The target is the bromodomain of Xenopus laevis bromodomain adjacent to zinc finger domain protein 2A.

Target sequence: RSQSPDLTFCEIILMELESHEDAWPFLEPVNPRLVPGYRKIIKNPMDFSTMRHKLLNGNYSRCEEFAEDAELIFSNCQLFNEDESDVGKAGLILKKFYDARWEEF

Starting binder, a nanobody numbered sequentially along its chain: EVQLVESGGGLVQPGRSLTLSCAASGFTLSKFSSTWYRQAPGKQRELVAFISSSSTDYADSVKGRFTISRDNAKNSIYLQMNSLRPEDTALYYCAALQIPLEYGGYPNRYWGQGTQVTVSS

Predicted starting complex, target first:
Amino acid sequence: RSQSPDLTFCEIILMELESHEDAWPFLEPVNPRLVPGYRKIIKNPMDFSTMRHKLLNGNYSRCEEFAEDAELIFSNCQLFNEDESDVGKAGLILKKFYDARWEEF
Amino acid sequence: EVQLVESGGGLVQPGRSLTLSCAASGFTLSKFSSTWYRQAPGKQRELVAFISSSSTDYADSVKGRFTISRDNAKNSIYLQMNSLRPEDTALYYCAALQIPLEYGGYPNRYWGQGTQVTVSS
Repeated sequence: RSQSPDLTFCEIILMELESHEDAWPFLEPVNPRLVPGYRKIIKNPMDFSTMRHKLLNGNYSRCEEFAEDAELIFSNCQLFNEDESDVGKAGLILKKFYDARWEEF
Repeated sequence: EVQLVESGGGLVQPGRSLTLSCAASGFTLSKFSSTWYRQAPGKQRELVAFISSSSTDYADSVKGRFTISRDNAKNSIYLQMNSLRPEDTALYYCAALQIPLEYGGYPNRYWGQGTQVTVSS
């Protein structure tokens, strides 16, 4: 059983995101013990490990579903973190990388 | 030296107002999102209010009564508390937050020691 060409691209871009030097804030879910109330502020948490799990389990039917999760990582970051923080800067850089790669497809 | 210092607590009658202040020193507060938390005796700590450049949010129990704000020139955050109720009695403390990387155990949070608010006849 093969995935569509679009989902093959999603695998490639996820691998590139996971290995990006600015991926460090987004590799794992935010630990609610470290940020009390995070789930009240951020309604739909997302991270690259969750996306990897979803991709491997066939939970994405189309690449647009993948893109929604990727955009959620960046919008959650922008909502919670200041642009001038270390995390906020990483998110802005990584979003620029993602947007450029996504536009190639 | 990094500090957050809360002030403005006290004893007030139900229906009155208080303004809490939280002054940061040793770091630039505007680089972090900011929160007010409270903890009443025998209860868990709860989020009261959150502010960033992009958003504000409040606990349901205080919406419409409490307002969080920041003054970047004074490196401070504030909580305006109107229509106070006995249920608002708690130790109030502020925090400056960004998301820490879980691996590495490096907290990017600063906490104050708190200021007591007591609402009683």

However plausible they look, all structures and binding effects here are computed predictions, not measurements.

## Round 1: S52D/S55N

In the binder's CDR2, S52 hydrogen-bonds to the backbone of target L79, which S55 only grazes. What does S52D/S55N do here? It scores far below the starting design, with no reliable binding pose. Aspartate may be unable to replace serine as a hydrogen-bond donor, although either substitution could be responsible.

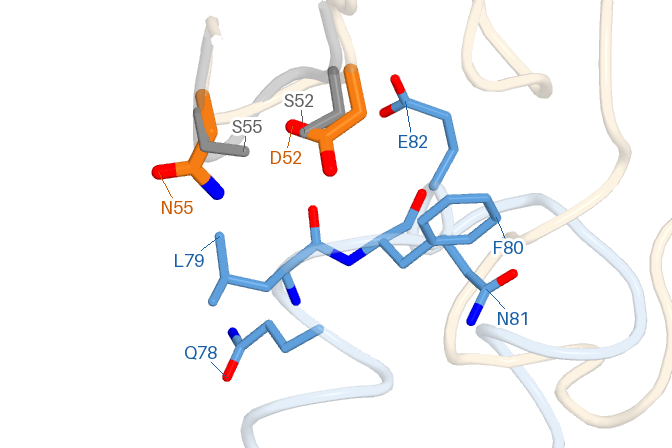
S52D/S55N laid onto the earlier pose near target Q78 to E82, with old side chains gray, new ones orange and target residues blue. Throughout, dashed lines are the polar contacts of just the one model drawn; the description keeps to bonds found in a majority of the models.

## Round 2: Y106G

Can Y106G matter, given that this CDR3 tyrosine has no lasting contact with the target? The modelled interface improves, and the variant becomes the running best. Glycine makes no stable contact either, so direct contacts don't explain the gain. Perhaps its flexibility lets the loop settle more comfortably.

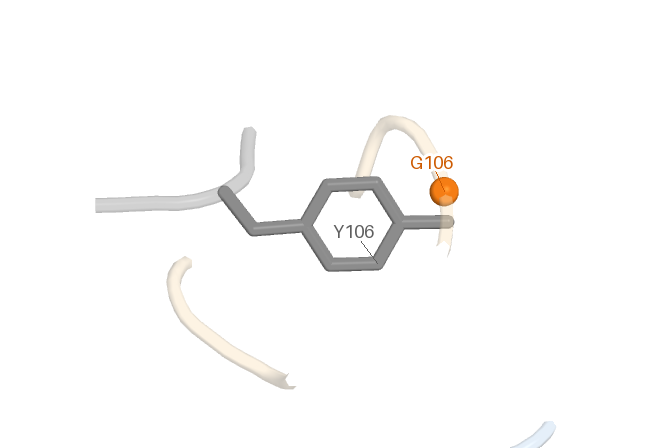
Y106G, with the old binder laid onto the new pose and no target residue close enough to draw.

## Round 3: I99W/P100Y

CDR3's I99 nestles among target V30, V35, Y38 and F80 and bonds through its backbone to N81, while binder P100 rests on target P25 and V87. How does I99W/P100Y fare? It underperforms badly in silico, and the binder cannot be placed with confidence. Two large aromatics probably need more room than this pocket offers.

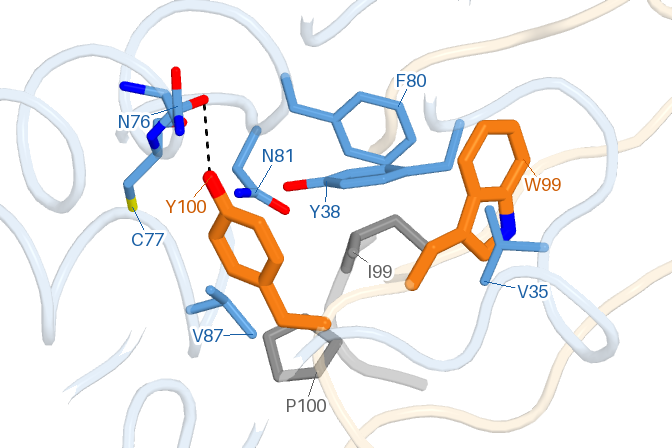
I99W/P100Y among target residues including V35, Y38, F80, N81 and V87.

## Round 4: F32R/Y103H

What about F32R/Y103H, where CDR1's F32 brushes target E82 and CDR3's Y103 leans on target W24? The pair is far inferior by the score, and no dependable pose emerges. Arginine might disturb the fold of CDR1, or histidine might pack less well against the tryptophan, but the two effects cannot be separated.

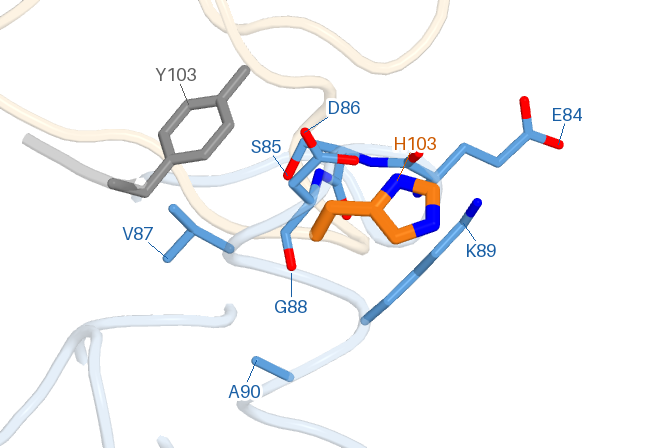
Y103H laid onto the earlier pose, with target E84 to A90.

## Round 5: L101R

CDR3's L101 lies against target L34 and V35. What happens when L101R puts a charge there? The modelled interface deteriorates sharply. The arginine sits on target W24 and forms a salt bridge with D86, while binder Q98 loses its hydrogen bonds to the backbone of target D86 and V87. The new ion pair apparently fails to repay the lost packing and bonds.

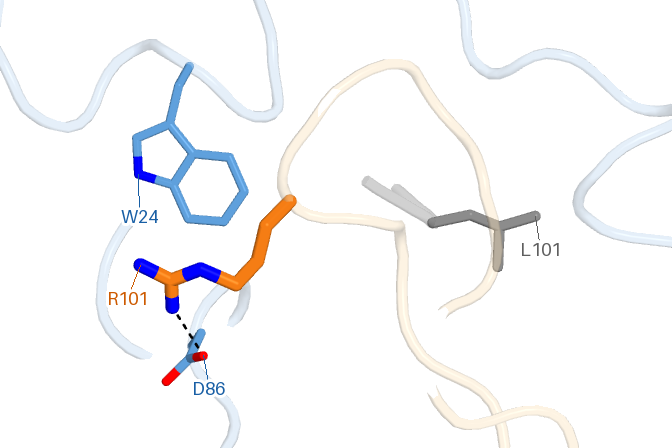
L101R with target W24 and D86, the old binder laid onto the new pose.

## Round 6: I99F

How does the pocket of target V30, V35, Y38 and F80, occupied by binder I99, respond to I99F alone? The substitution is expected to hurt a great deal. Phenylalanine touches the same residues and keeps the backbone bond to target N81, so its partners offer no explanation. A broad, rigid ring may simply fit less well than a compact, branched chain.

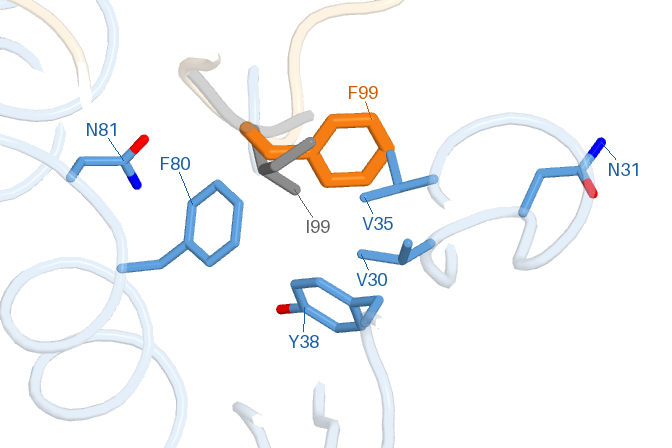
I99F with target V30, V35, Y38, F80 and N81.

## Round 7: P100I/Y103L

In CDR3, P100 contacts target P25 and V87, and Y103 contacts target W24. What comes of P100I/Y103L? It scores below the running best. Neither new side chain stays in contact, and binder L101 trades target L34 and V35 for P25. Binder E102 gains a hydrogen bond to target N31, but the rearranged loop seems to lose more than it finds.

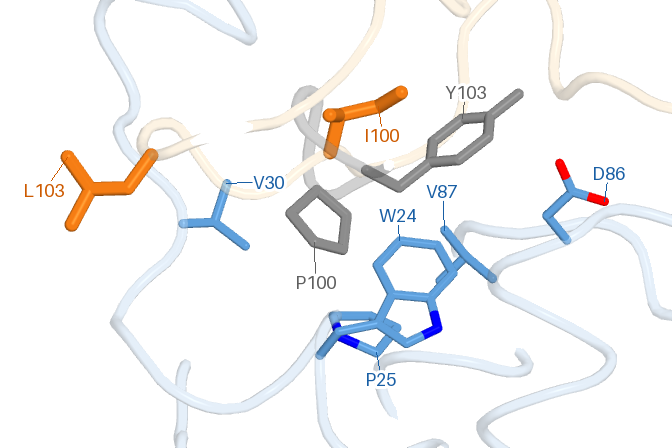
P100I/Y103L near target W24, P25, V30, D86 and V87.

## Round 8: S52V/I99L

Binder S52 bonds to the backbone of target L79, and binder I99 fills the hydrophobic pocket. Where does S52V/I99L leave the design? It lands far below the running best by the score, without a trustworthy pose. Valine lacks serine's hydroxyl, and leucine branches farther from the backbone than isoleucine, so either could upset the fit.

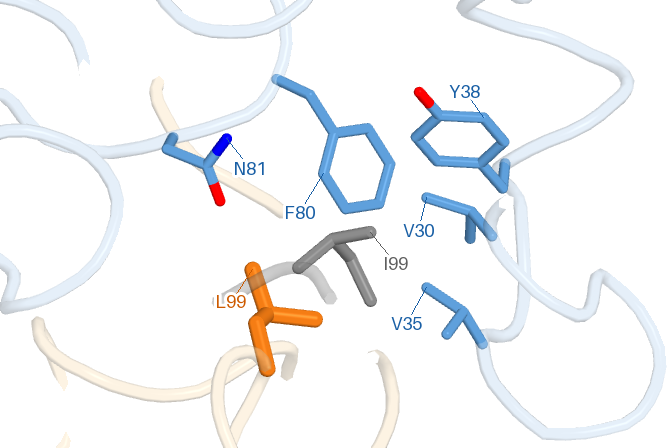
I99L with target V30, V35, Y38, F80 and N81.

## Round 9: T56I/L101R

CDR2's T56 has no regular partner, whereas CDR3's L101 touches target L34 and V35. How does T56I/L101R compare? It underperforms heavily in silico. I56 finds no partner, R101 again turns to target W24, and binder P100 shifts from target P25 to L34 and V35. Given round 5, arginine is the likelier cause.

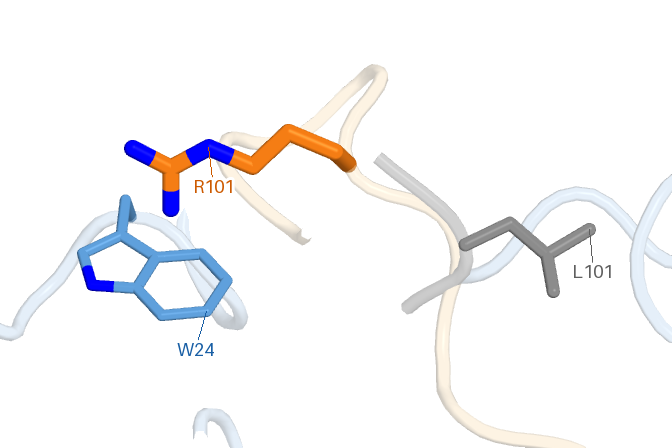
L101R beside target W24, the old binder laid onto the new pose.

## Round 10: S33R/P100S

What follows from S33R/P100S, when CDR1's S33 hydrogen-bonds to the backbone of target F80 and CDR3's P100 meets target P25 and V87? The modelled interface deteriorates severely, leaving the pose uncertain. Arginine may be too long for a spot so near the target's backbone, and losing proline may loosen CDR3.

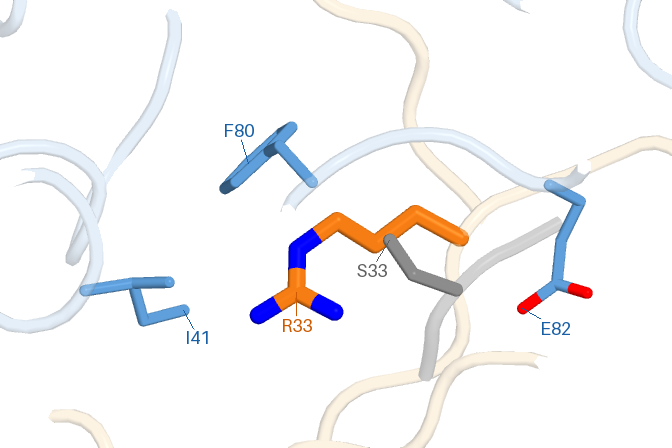
S33R with target I41, F80 and E82.

## Round 11: I99V/R109N

Within CDR3, I99 occupies the pocket and R109 hydrogen-bonds to the backbone of target L34. What is the effect of shortening both with I99V/R109N? The variant outperforms the running best in silico, so both substitutions join Y106G.

V99 keeps the contacts with target V30, V35, Y38 and F80 and the backbone bond to N81, while N109 has no persistent contact. Valine may sit more easily in a tight pocket, though neither substitution is tested alone.

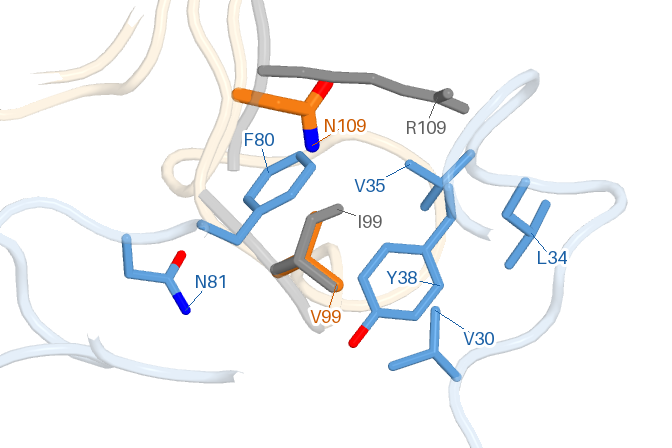
I99V/R109N with target V30, L34, V35, Y38, F80 and N81.

## Round 12: S33G/L101Y

Binder S33 now both bonds to and rests against target F80, and binder L101 lies on target L34 and V35. How does S33G/L101Y turn out? It is expected to hurt considerably. G33 only skims target F80 and E82, Y101 moves to target W24, and binder D57 loses a salt bridge to target K40. Both the missing hydroxyl and the shift in CDR3 could contribute.

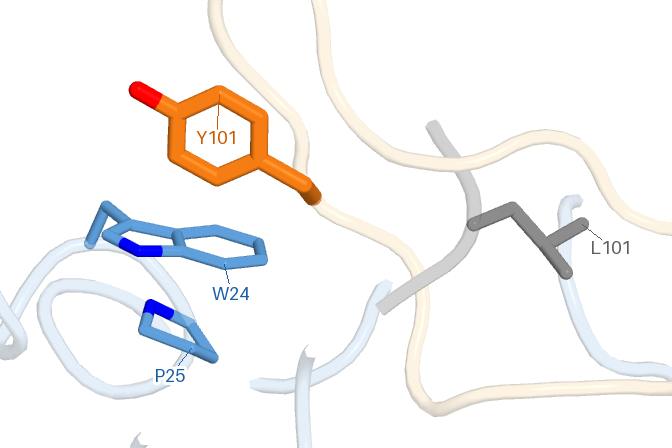
L101Y near target W24 and P25, the old binder laid onto the new pose.

## Round 13: K31L/L97W

CDR1's K31 hardly reaches target E82, E84 and S85, while CDR3's L97 touches target F80. What does K31L/L97W bring? It is superior by the score, and both substitutions enter the running best.

L31 settles against target E84, and W97 spans target L34, V35, P36 and F80. Binder P107 also reaches target L34 and V35, although binder Q98 gives up its bonds to the target backbone. Broader hydrophobic coverage is a plausible reason, but the credit belongs to the pair.

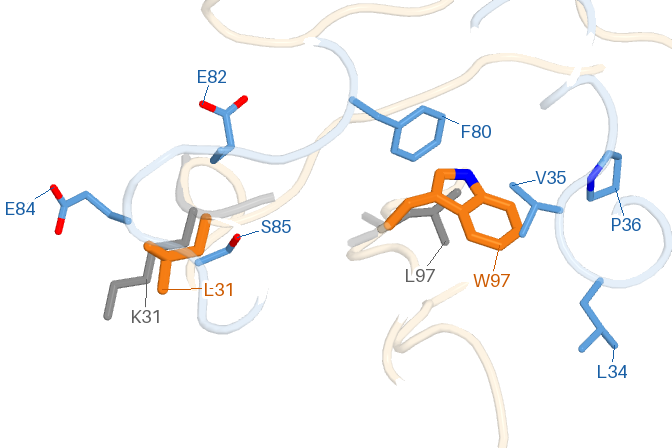
K31L/L97W with target L34, V35, P36, F80, E82, E84 and S85.

## Round 14: P100S/L101K

CDR3's P100 now sits on target P25 and V30, and L101 only brushes target W24 and V87. What if P100S/L101K makes both polar? The result scores far below the running best. S100 retains only target P25, K101 makes glancing contacts, and both the packing of binder P107 and the salt bridge of binder D57 disappear. This stretch may help shape the loop even where it touches little.

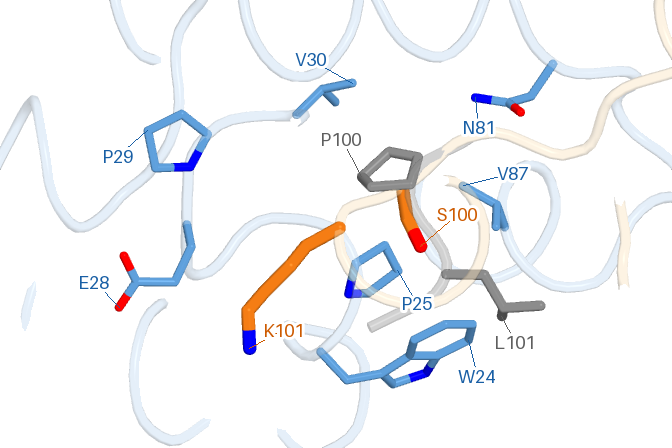
P100S/L101K near target residues including W24, P25, E28, P29 and V30.

## Round 15: F50L/S53G

How does CDR2 take F50L/S53G, where F50 covers target I41 and F80, and S53 bonds to target E82 through both backbone and side chain? The variant underperforms by a wide margin in silico, with no convincing pose. Leucine might leave a gap where the ring was, and glycine might make the loop too mobile.

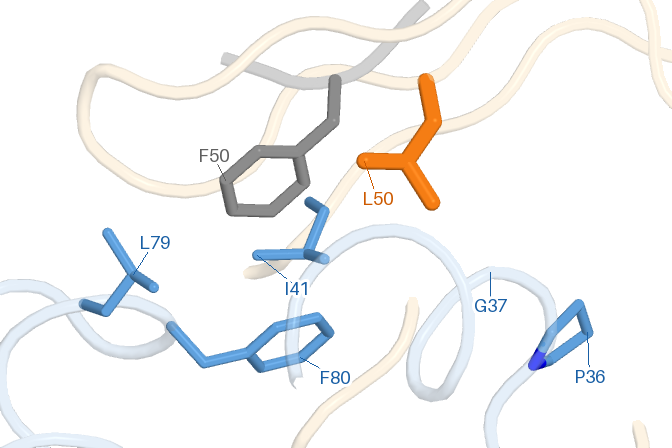
F50L with target P36, G37, I41, L79 and F80.

## Round 16: S53D

What happens when S53D replaces the binder serine that hydrogen-bonds to target E82? The score is essentially unchanged, and the running best keeps serine. D53 loses the side-chain bond and brings like charges together, yet it retains the backbone bond and packs against E82. That may be enough to offset the repulsion.

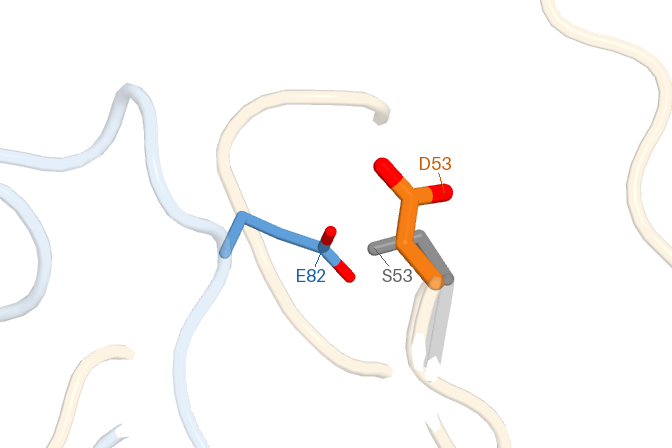
S53D beside target E82.

## Round 17: S53V

And how does S53V do at the same CDR2 serine, bonded to target E82? The modelled interface deteriorates. Like aspartate, valine keeps the backbone bond and lies against E82, so the lost hydroxyl alone cannot explain the difference. The position may prefer a polar side chain, or dislike branching so near the backbone.

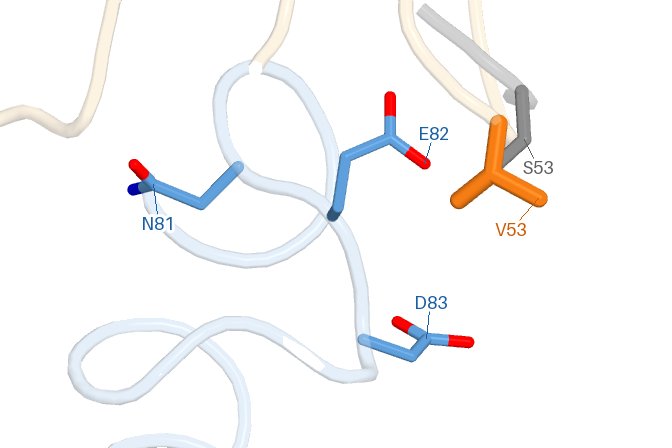
S53V with target N81, E82 and D83.

## Round 18: S52G/S55G

Binder S52 bonds to the backbone of target L79, and binder S55 now rests on the same residue. What does removing both side chains with S52G/S55G do? The variant is far inferior by the score. G52 merely grazes target E82, G55 loses contact, and binder D57 drops its salt bridge to target K40. Binder S54 picks up packing on L79, but the two lost serines probably helped hold CDR2 in place.

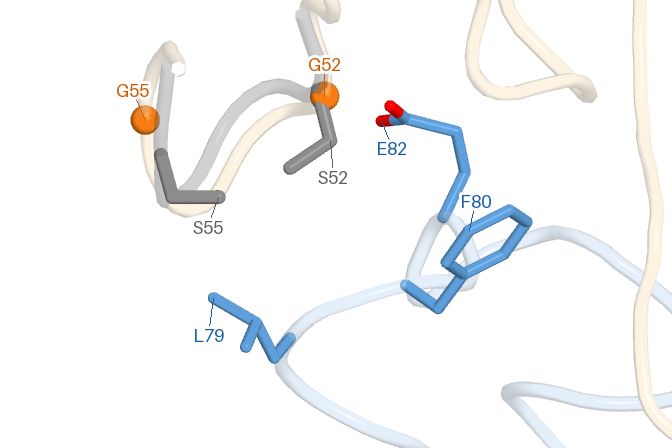
S52G/S55G with target L79, F80 and E82.

## Round 19: V99W/L101K

CDR3's V99 sits in the pocket, bonded to target N81, while L101 lightly touches target W24 and V87. How does V99W/L101K perform? It is expected to hurt greatly. W99 lies on target P25, V30 and V87, having lost V35, Y38, F80 and the N81 bond, and K101 leans on target W24. Tryptophan appears too big for valine's place, though lysine may share the blame.

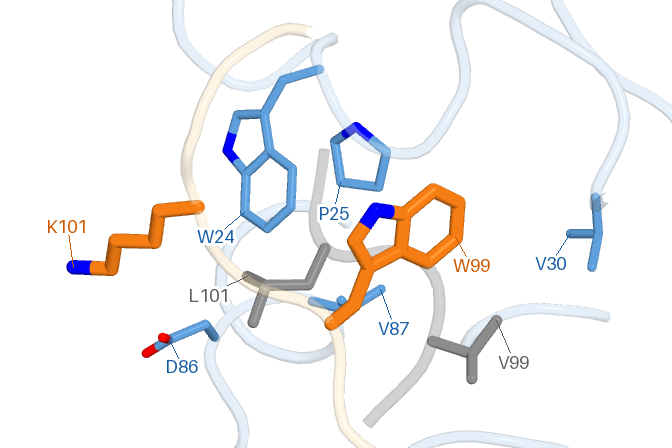
V99W/L101K with target W24, P25, V30, D86 and V87, the old binder laid onto the new pose.

## What the predictions favor

The best design overall comes from round 13 and carries K31L/L97W/I99V/Y106G/R109N. It scores far above the start, and its interface is predicted with confidence.

Final sequence: EVQLVESGGGLVQPGRSLTLSCAASGFTLSLFSSTWYRQAPGKQRELVAFISSSSTDYADSVKGRFTISRDNAKNSIYLQMNSLRPEDTALYYCAAWQVPLEYGGGPNNYWGQGTQVTVSS

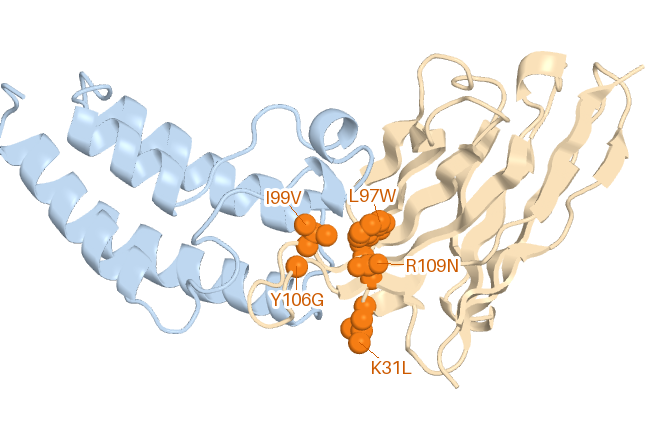
The whole final complex, with the target pale blue, the binder pale orange and side chains that differ from the start as orange spheres.

The predictions favor a compact, beta-branched side chain, valine or isoleucine, at binder position 99, tucked among target V30, V35, Y38 and F80 with its backbone bonded to N81. Hydrophobic residues cover the surroundings: binder W97 on target L34, V35, P36 and F80, binder F50 on target I41 and F80, and binder P100 on target P25 and V30. Glycine is preferred to tyrosine at binder position 106, the only retained substitution tested alone.

Small polar side chains carry much of the remaining modelled interface. Binder S33, S52 and S54 bond to the target backbone from Q78 to F80, and binder position 53 accepts serine or aspartate more readily than valine. Salt bridges link binder D57 to target K40 and K43, and binder R70 to target E82.

The clearest things to avoid in the binder are an aromatic ring at 99 and arginine in place of L101. On the less direct evidence of paired substitutions, the predictions also favor keeping the proline at 100, the ring at 50 and the serines at 33 and 52.